The target is the nickel-type superoxide dismutase maturation protease from an unclassified Streptomyces.

Target sequence: MVENRRPRKQFGVVEVTGPSMTPTLNHGDQVLVRYGAGIRPGDVVVLRHPFQQDLLVIKRAVERRPGGCWWVLGDNPYNETGDSTVYGPVPDELVLATAVLRFRPREEHQRSLRARLSWAVSALRPLWADASASSRLRAR

Starting nanobody binder, numbered sequentially along its chain: QVQLVESGGGLVQVGGSLRLSCVVSGSTLSNFAIGWYRQAPGKRREMVADITVRGTTYYAGSVKGRFTISRDNAKKTSYLQMNNVKPEDTGVYYCRLFRSYGYWGQGTQVTVSS

In silico complex, binder last:
Amino acid sequence: MVENRRPRKQFGVVEVTGPSMTPTLNHGDQVLVRYGAGIRPGDVVVLRHPFQQDLLVIKRAVERRPGGCWWVLGDNPYNETGDSTVYGPVPDELVLATAVLRFRPREEHQRSLRARLSWAVSALRPLWADASASSRLRAR
Amino acid sequence: QVQLVESGGGLVQVGGSLRLSCVVSGSTLSNFAIGWYRQAPGKRREMVADITVRGTTYYAGSVKGRFTISRDNAKKTSYLQMNNVKPEDTGVYYCRLFRSYGYWGQGTQVTVSS
Repeated sequence: MVENRRPRKQFGVVEVTGPSMTPTLNHGDQVLVRYGAGIRPGDVVVLRHPFQQDLLVIKRAVERRPGGCWWVLGDNPYNETGDSTVYGPVPDELVLATAVLRFRPREEHQRSLRARLSWAVSALRPLWADASASSRLRAR
Repeated sequence: QVQLVESGGGLVQVGGSLRLSCVVSGSTLSNFAIGWYRQAPGKRREMVADITVRGTTYYAGSVKGRFTISRDNAKKTSYLQMNNVKPEDTGVYYCRLFRSYGYWGQGTQVTVSS
């Protein structure tokens, strides 16, 4: 679940809730998203839930499907629901944005300047189209 | 260990029918979607049909109205009924269990003769 504010410059920040994109995205991660971008296989995307369209979710757009749709999956290998395996392919008009970077919030009580600098350097992670998501299928 | 085994492939005449089966071992079916894919010589593997956890089906445009995907969770089996087959249906047919990023079978050859 993510916050849906869209900035006028076609970028926004959403907060990840829930475990479906673990380990790629953890609960509490903040994600820089780009609205209106073209979608490629492997992109992490923000979309409106097909059955509850005021609910935003974040999933990986794994495969293009007929009729201008994407098959989306959560990255968590133990997540059993919440993606196309439940609601089927997602029409393009429900896919709002691609994720480009994640920011992982610092834990409370980090006490030293050194710890804060270490967090700042490691907190950002690009979320480029990840070919390994499609290659995590059984060997082919 | 999860294994998928396709069967029922073979030679079929244009306009004929063929039923493919995919038996899953090492996993239940009831919590997972299942897909059928095919790969023709010189082409990428393509989606043919999906069936969701709740039984909703989706088809590639080229097979819609001719093919039917189904599942029998008690038998841990998915079926692909292929009717009115065409030469372009020739290829290796794979089933996929959407558990994690997916498990695949070894494939079963379907050859449509004119």

All structures and binding effects described here come from computation rather than measurement.

Binder Arg96, in CDR3, forms a salt bridge with target Glu63 and packs against Leu137, but lies near the like-charged Arg65. Can R96D be regarded as beneficial for predicted engagement of the target?

Result: Yes, it is beneficial, and this variant becomes the reference. Asp96 has no steady contact. The binder shifts, gaining contacts with target Pro66 and Arg140 while CDR3 loses others. Relief of repulsion from Arg65 may contribute, though the shift obscures the cause.

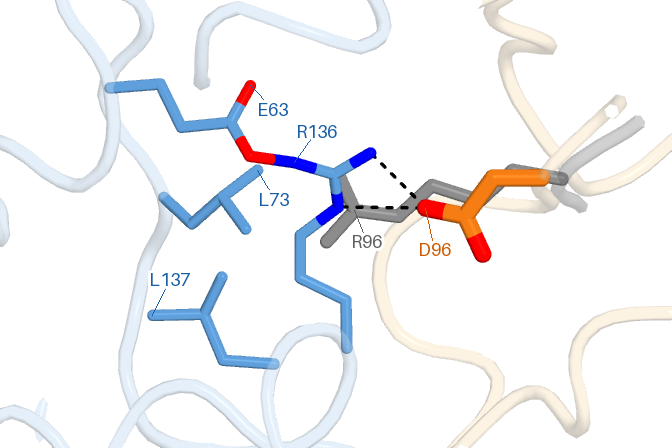
R96D near target Glu63 and Leu137, with the old side chain gray, the new one orange and target residues blue. Only one of the repeated predictions is pictured each time, with dashes for its possible hydrogen bonds; the description keeps to bonds found in a majority of the models.

Binder Tyr59, in CDR2, only grazes target Pro66. True or false: relative to the reference, Y59V is predicted to favor binding.

Result: False; it would disfavor binding and is dropped. Val59 makes no lasting contact, and binder Met47 and Trp104 lose their packing on target Pro66 and Arg140. The tyrosine may help position its neighbors.

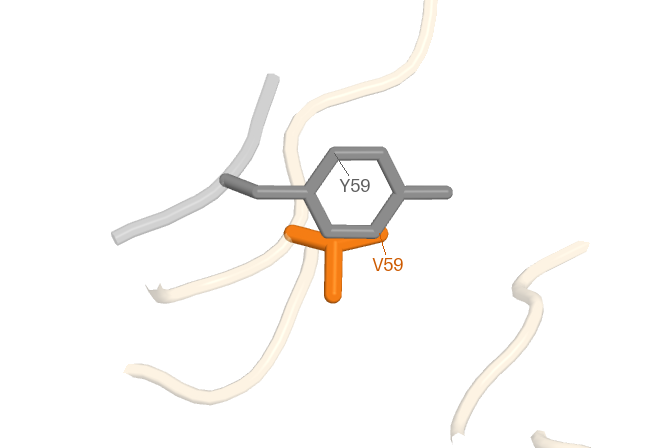
Y59V, with no target residue close enough to draw.

Binder Phe32 (CDR1) and Asp96 have no steady contacts, while Arg99 (CDR3) forms a salt bridge with target Asp83 and hydrogen-bonds to the Asn79 backbone. Is it true that F32Y, D96R and R99P together would leave predicted binding unaffected?

Result: Yes, essentially unaffected, so the reference stays. In a shifted pose, Tyr32 remains out of contact, Arg96 brushes target Glu63 and Pro99 packs on Leu73. New packing by binder Ala33 and Tyr101 may offset the lost salt bridge, but the individual effects cannot be separated.

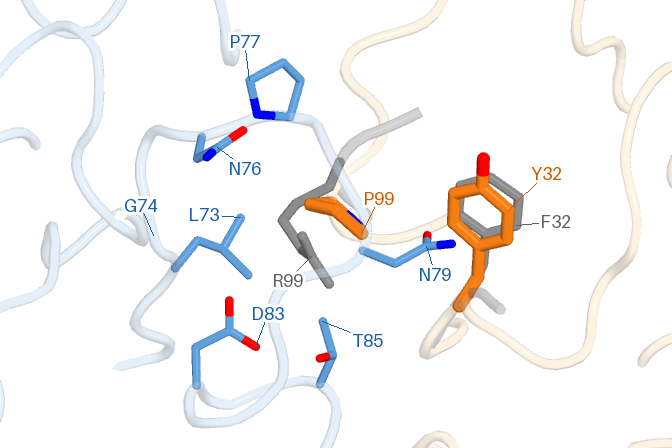
R99P and F32Y, with target residues including Leu73, Asn79 and Asp83.

Binder Asp50, in CDR2, forms a salt bridge with target Arg65 and rests against Trp71. Hypothetically, would D50N make the modelled binding worse or better?

Result: Much worse, and it is rejected. The variant cannot be placed reliably on the target. Asparagine is similar in size but neutral, suggesting that the charge facing Arg65 matters.

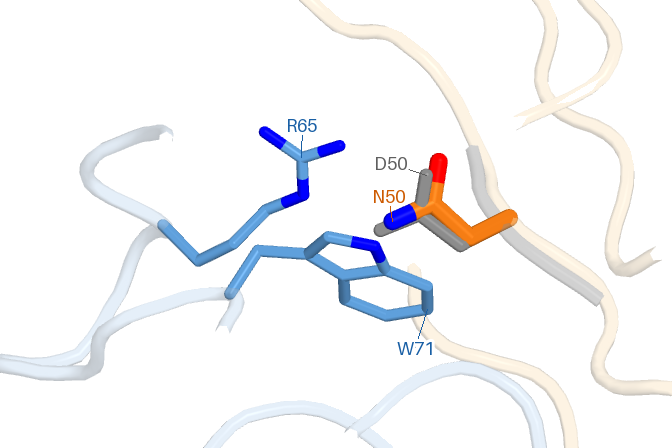
D50N overlaid on the reference pose, beside target Arg65 and Trp71.

Binder Val53, in CDR2, packs against target Thr85, and their backbones share a hydrogen bond. Can V53I be considered helpful to predicted binding?

Result: Yes, it is helpful, and it joins R96D in the reference. Ile53 keeps both interactions. Elsewhere, binder Phe98 and Trp104 gain packing on target Arg138, and Arg99 on Thr85. The slightly larger hydrophobic side chain may seat the binder more snugly.

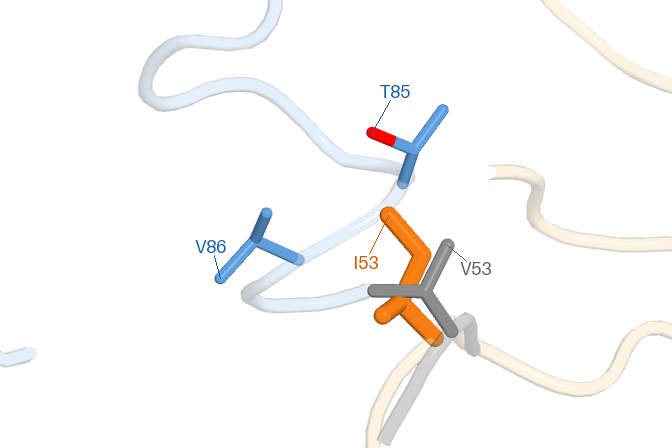
V53I beside target Thr85 and Val86.

Binder Ile53 contacts target Thr85, and Phe98 (CDR3) packs on Trp71, Leu73 and Arg138. Binder Arg99 pairs with target Asp83, packs on Leu73 and Thr85, and hydrogen-bonds to the Asn76 and Leu137 backbones. True or false: combining I53V, F98Y and R99S is expected to favor binding.

Result: False; it would strongly disfavor binding, and the reference stands. No dependable pose emerges. Losing arginine's charge and reach is a plausible cause, but this variant alone cannot single out one change.

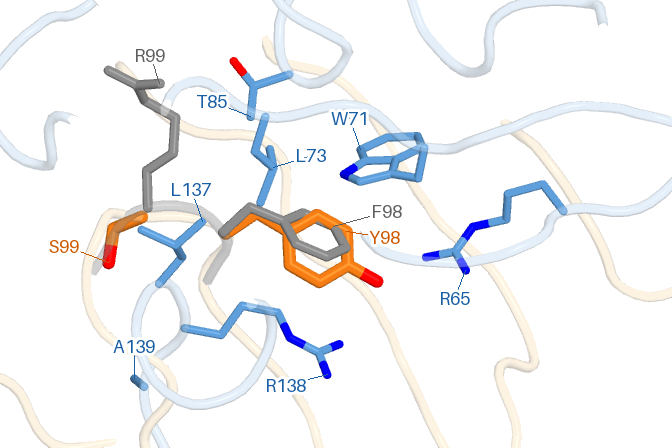
R99S and F98Y overlaid on the reference pose, near target Trp71, Leu73 and Thr85.

Binder Ile53 sits against target Thr85. In CDR3, Ser100 hydrogen-bonds to the backbones of target Leu137 and Ala139, while Tyr103 packs on Arg140 and bonds with it backbone to backbone. Would I53L, S100G and Y103W together leave computed binding unaffected?

Result: Yes, it is about the same, and none is kept. Leu53 preserves the Thr85 contacts, Gly100 merely skims target Arg136, and Trp103 packs on Arg138 and Arg140. Broader aromatic packing may compensate for the hydrogen bonds lost at positions 100 and 103.

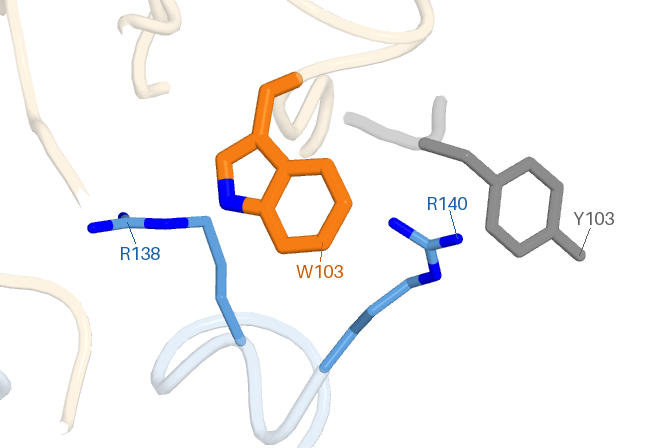
Y103W near target Arg138 and Arg140, with the old binder overlaid on the new pose.

Binder Arg99 reaches target Asp83, Leu73, Thr85 and nearby backbone. Would R99S alone make predicted binding worse or better?

Result: Far worse, so Arg99 stays. Ser99 holds no steady contact, and neighboring binder Ser100 loses its backbone bond to target Ala139. Serine probably offers neither arginine's salt bridge nor the packing seen with proline. This change could account for the decline when it accompanied I53V and F98Y.

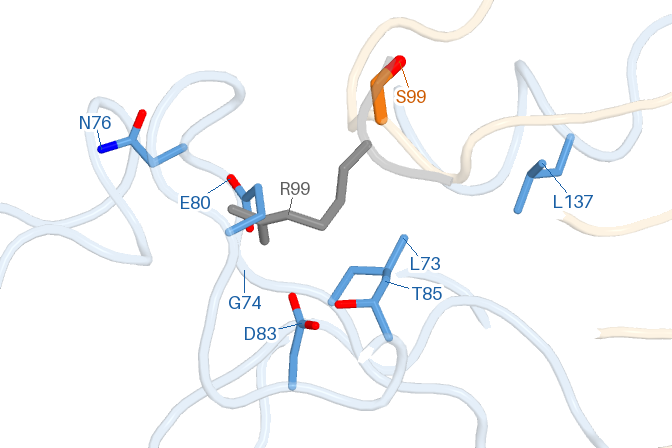
R99S, with target residues including Leu73, Asp83 and Thr85.

Binder Gly102, in CDR3, makes a backbone-to-backbone hydrogen bond with target Arg140. Can G102W be regarded as beneficial for modelled engagement?

Result: No, it is highly detrimental and is discarded. The prediction settles on no trustworthy pose. Glycine likely permits a close backbone approach that a bulky indole ring would obstruct.

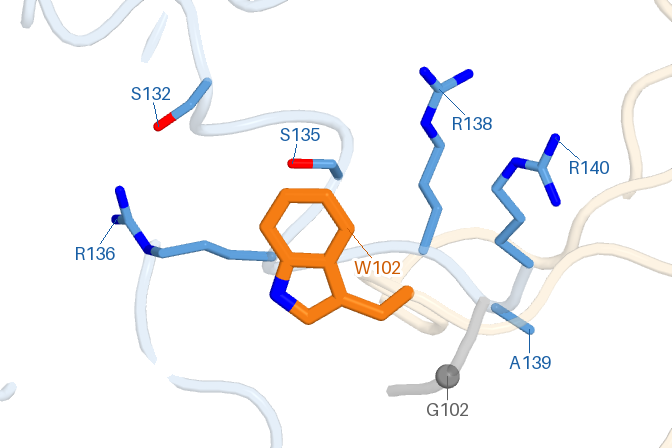
G102W overlaid on the reference pose, near target Arg138, Ala139 and Arg140.

Binder Arg99 combines its salt bridge to target Asp83 with packing on Leu73 and Thr85. True or false: R99M would favor binding in the prediction.

Result: False; it would disfavor binding, though less severely than serine, and is not kept. Met99 finds no stable contact, and binder Asp96 and Phe98 lose their packing on target Arg138. Length alone apparently cannot replace arginine's charged, hydrogen-bonding tip.

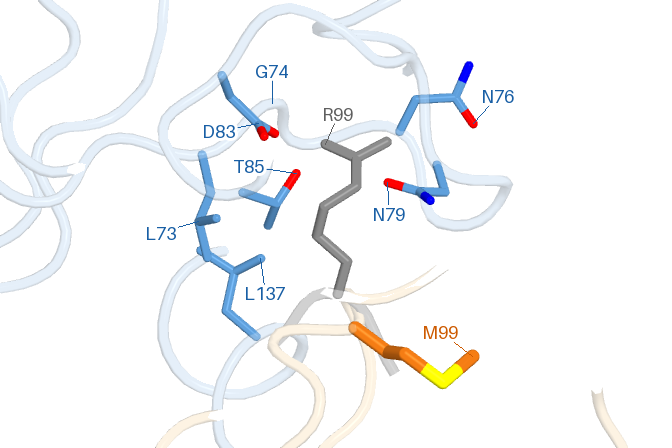
R99M, with target residues including Leu73, Asn76 and Asp83.

Binder Tyr58, in CDR2, lies against target Gly88 and Pro89. Is it true that Y58W would leave predicted binding unaffected?

Result: No, binding would drop sharply, so Tyr58 remains. The variant yields no reliable pose. Aromatic rings often stack well on proline, but tryptophan may be too large for this spot.

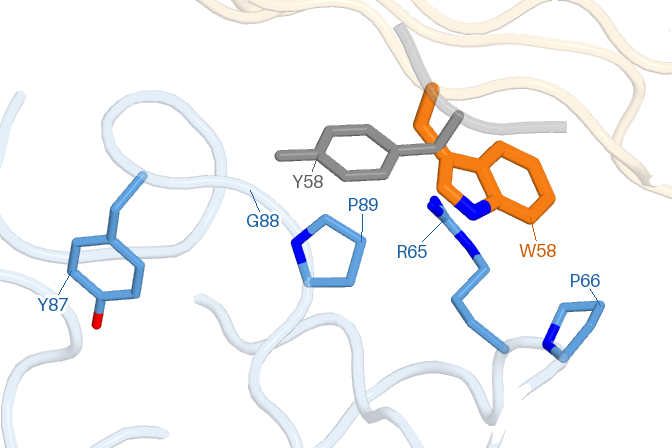
Y58W, with target residues including Tyr87, Gly88 and Pro89.

In binder CDR2, Arg54 just brushes target Val86 and Thr56 has no steady contact; in CDR3, Tyr101 grazes target Ala139. Hypothetically, would R54P, T56M and Y101R together make computed binding worse or better?

Result: Better, and all three enter the reference. Pro54 packs on target Val86 and Met56 on Phe51 and Tyr87, while Arg101 only skims Pro77. Binder Arg99 and Ser100 lose backbone bonds to target Leu137 and Ala139. Added hydrophobic packing plausibly outweighs these losses, although no change is tested alone.

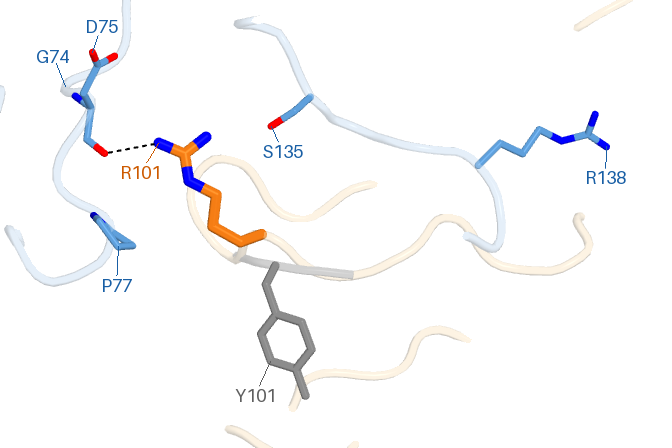
Y101R, with target residues including Asp75, Pro77 and Arg138.

Binder Phe98 packs against target Trp71 and Leu73. Can F98Y be considered an advantage for predicted binding?

Result: No, it is inconsequential, and Phe98 stays. Tyr98 retains that packing, reaches target Arg138 and hydrogen-bonds to Arg65, while binder Asp50 loses packing on Arg65. These effects may cancel, with either ring suiting the hydrophobic patch.

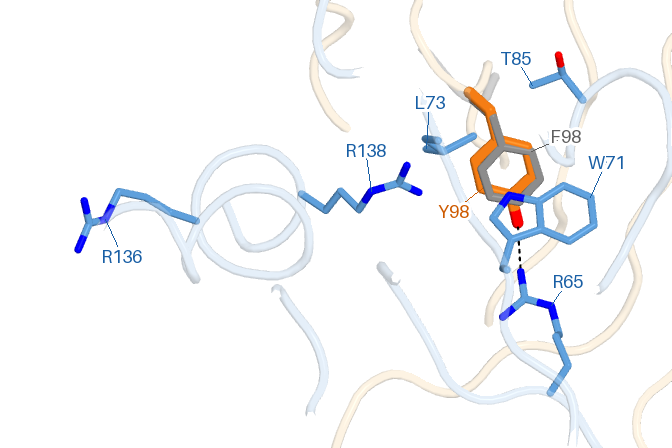
F98Y, with target residues including Arg65, Trp71 and Leu73.

Binder Thr52, in CDR2, lightly touches target Trp71, Ser84, Thr85, Val86 and Gly88. True or false: T52S is expected to favor binding over the reference.

Result: False; it would disfavor binding and is set aside. Ser52 no longer reaches Trp71 or Gly88. Binder Phe98 gains packing on target Thr85, but Met47 and Asp50 lose theirs on Pro66 and Arg65. Threonine's methyl group probably fills a small gap.

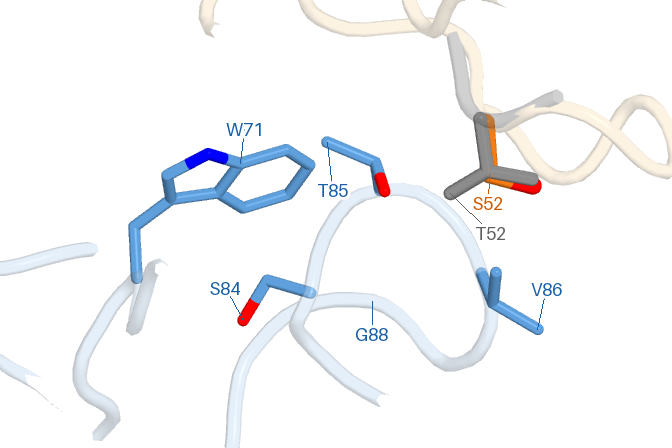
T52S, with target residues including Trp71, Thr85 and Gly88.

Binder Asp50 packs on target Arg65 and Trp71 and forms a salt bridge with Arg65. Would D50E leave modelled binding unaffected?

Result: No, binding would fall steeply, and Asp50 is retained. Glu50 keeps the same interactions, so the contacts do not explain the drop. Together with D50N, this suggests that the site needs both a negative charge and a short side chain.

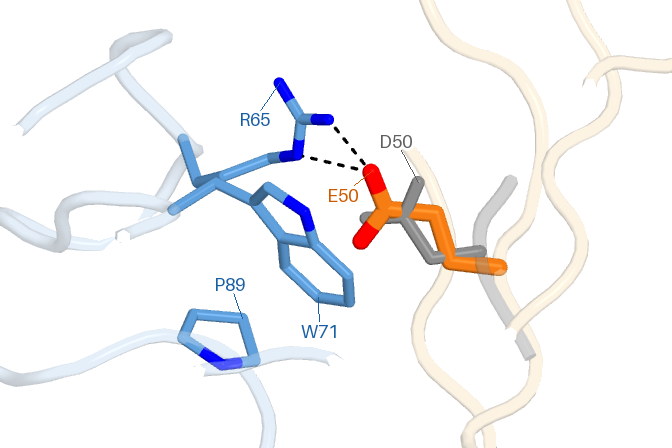
D50E beside target Arg65, Trp71 and Pro89.

The best design carries R96D, V53I, R54P, T56M and Y101R. Its interface is confidently modelled, and it is predicted to bind far better than the starting nanobody.

Final sequence: QVQLVESGGGLVQVGGSLRLSCVVSGSTLSNFAIGWYRQAPGKRREMVADITIPGMTYYAGSVKGRFTISRDNAKKTSYLQMNNVKPEDTGVYYCDLFRSRGYWGQGTQVTVSS

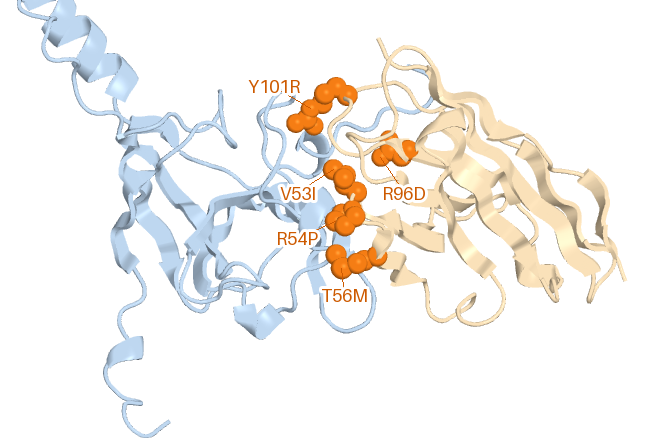
The final complex, with the target pale blue, the binder pale orange and the changed side chains as orange spheres.

The predictions favor a binder that meets the target's charges precisely: Asp50 against target Arg65, and Arg99 against target Asp83. Framework Tyr37 adds hydrogen bonds to target Glu63 and Arg65, and Met47 packs on Arg65 and Pro66. At binder position 96, aspartate is preferred to arginine as a single change.

Around these pairs, the models favor well-fitted packing: binder Ile53 on target Thr85, Tyr58 on Gly88 and Pro89, and phenylalanine or tyrosine at 98 on Trp71 and Leu73. Binder Pro54 and Met56, favored as a group with Arg101, cover target Val86, Phe51 and Tyr87, while Tyr103 and Trp104 rest on target Arg138 to Arg140.

In the binder, the predictions argue against asparagine or glutamate at 50, serine or methionine at 99, and tryptophan at 58 or 102. They also favor keeping Thr52 and Tyr59, whose light contacts understate the cost of making them smaller.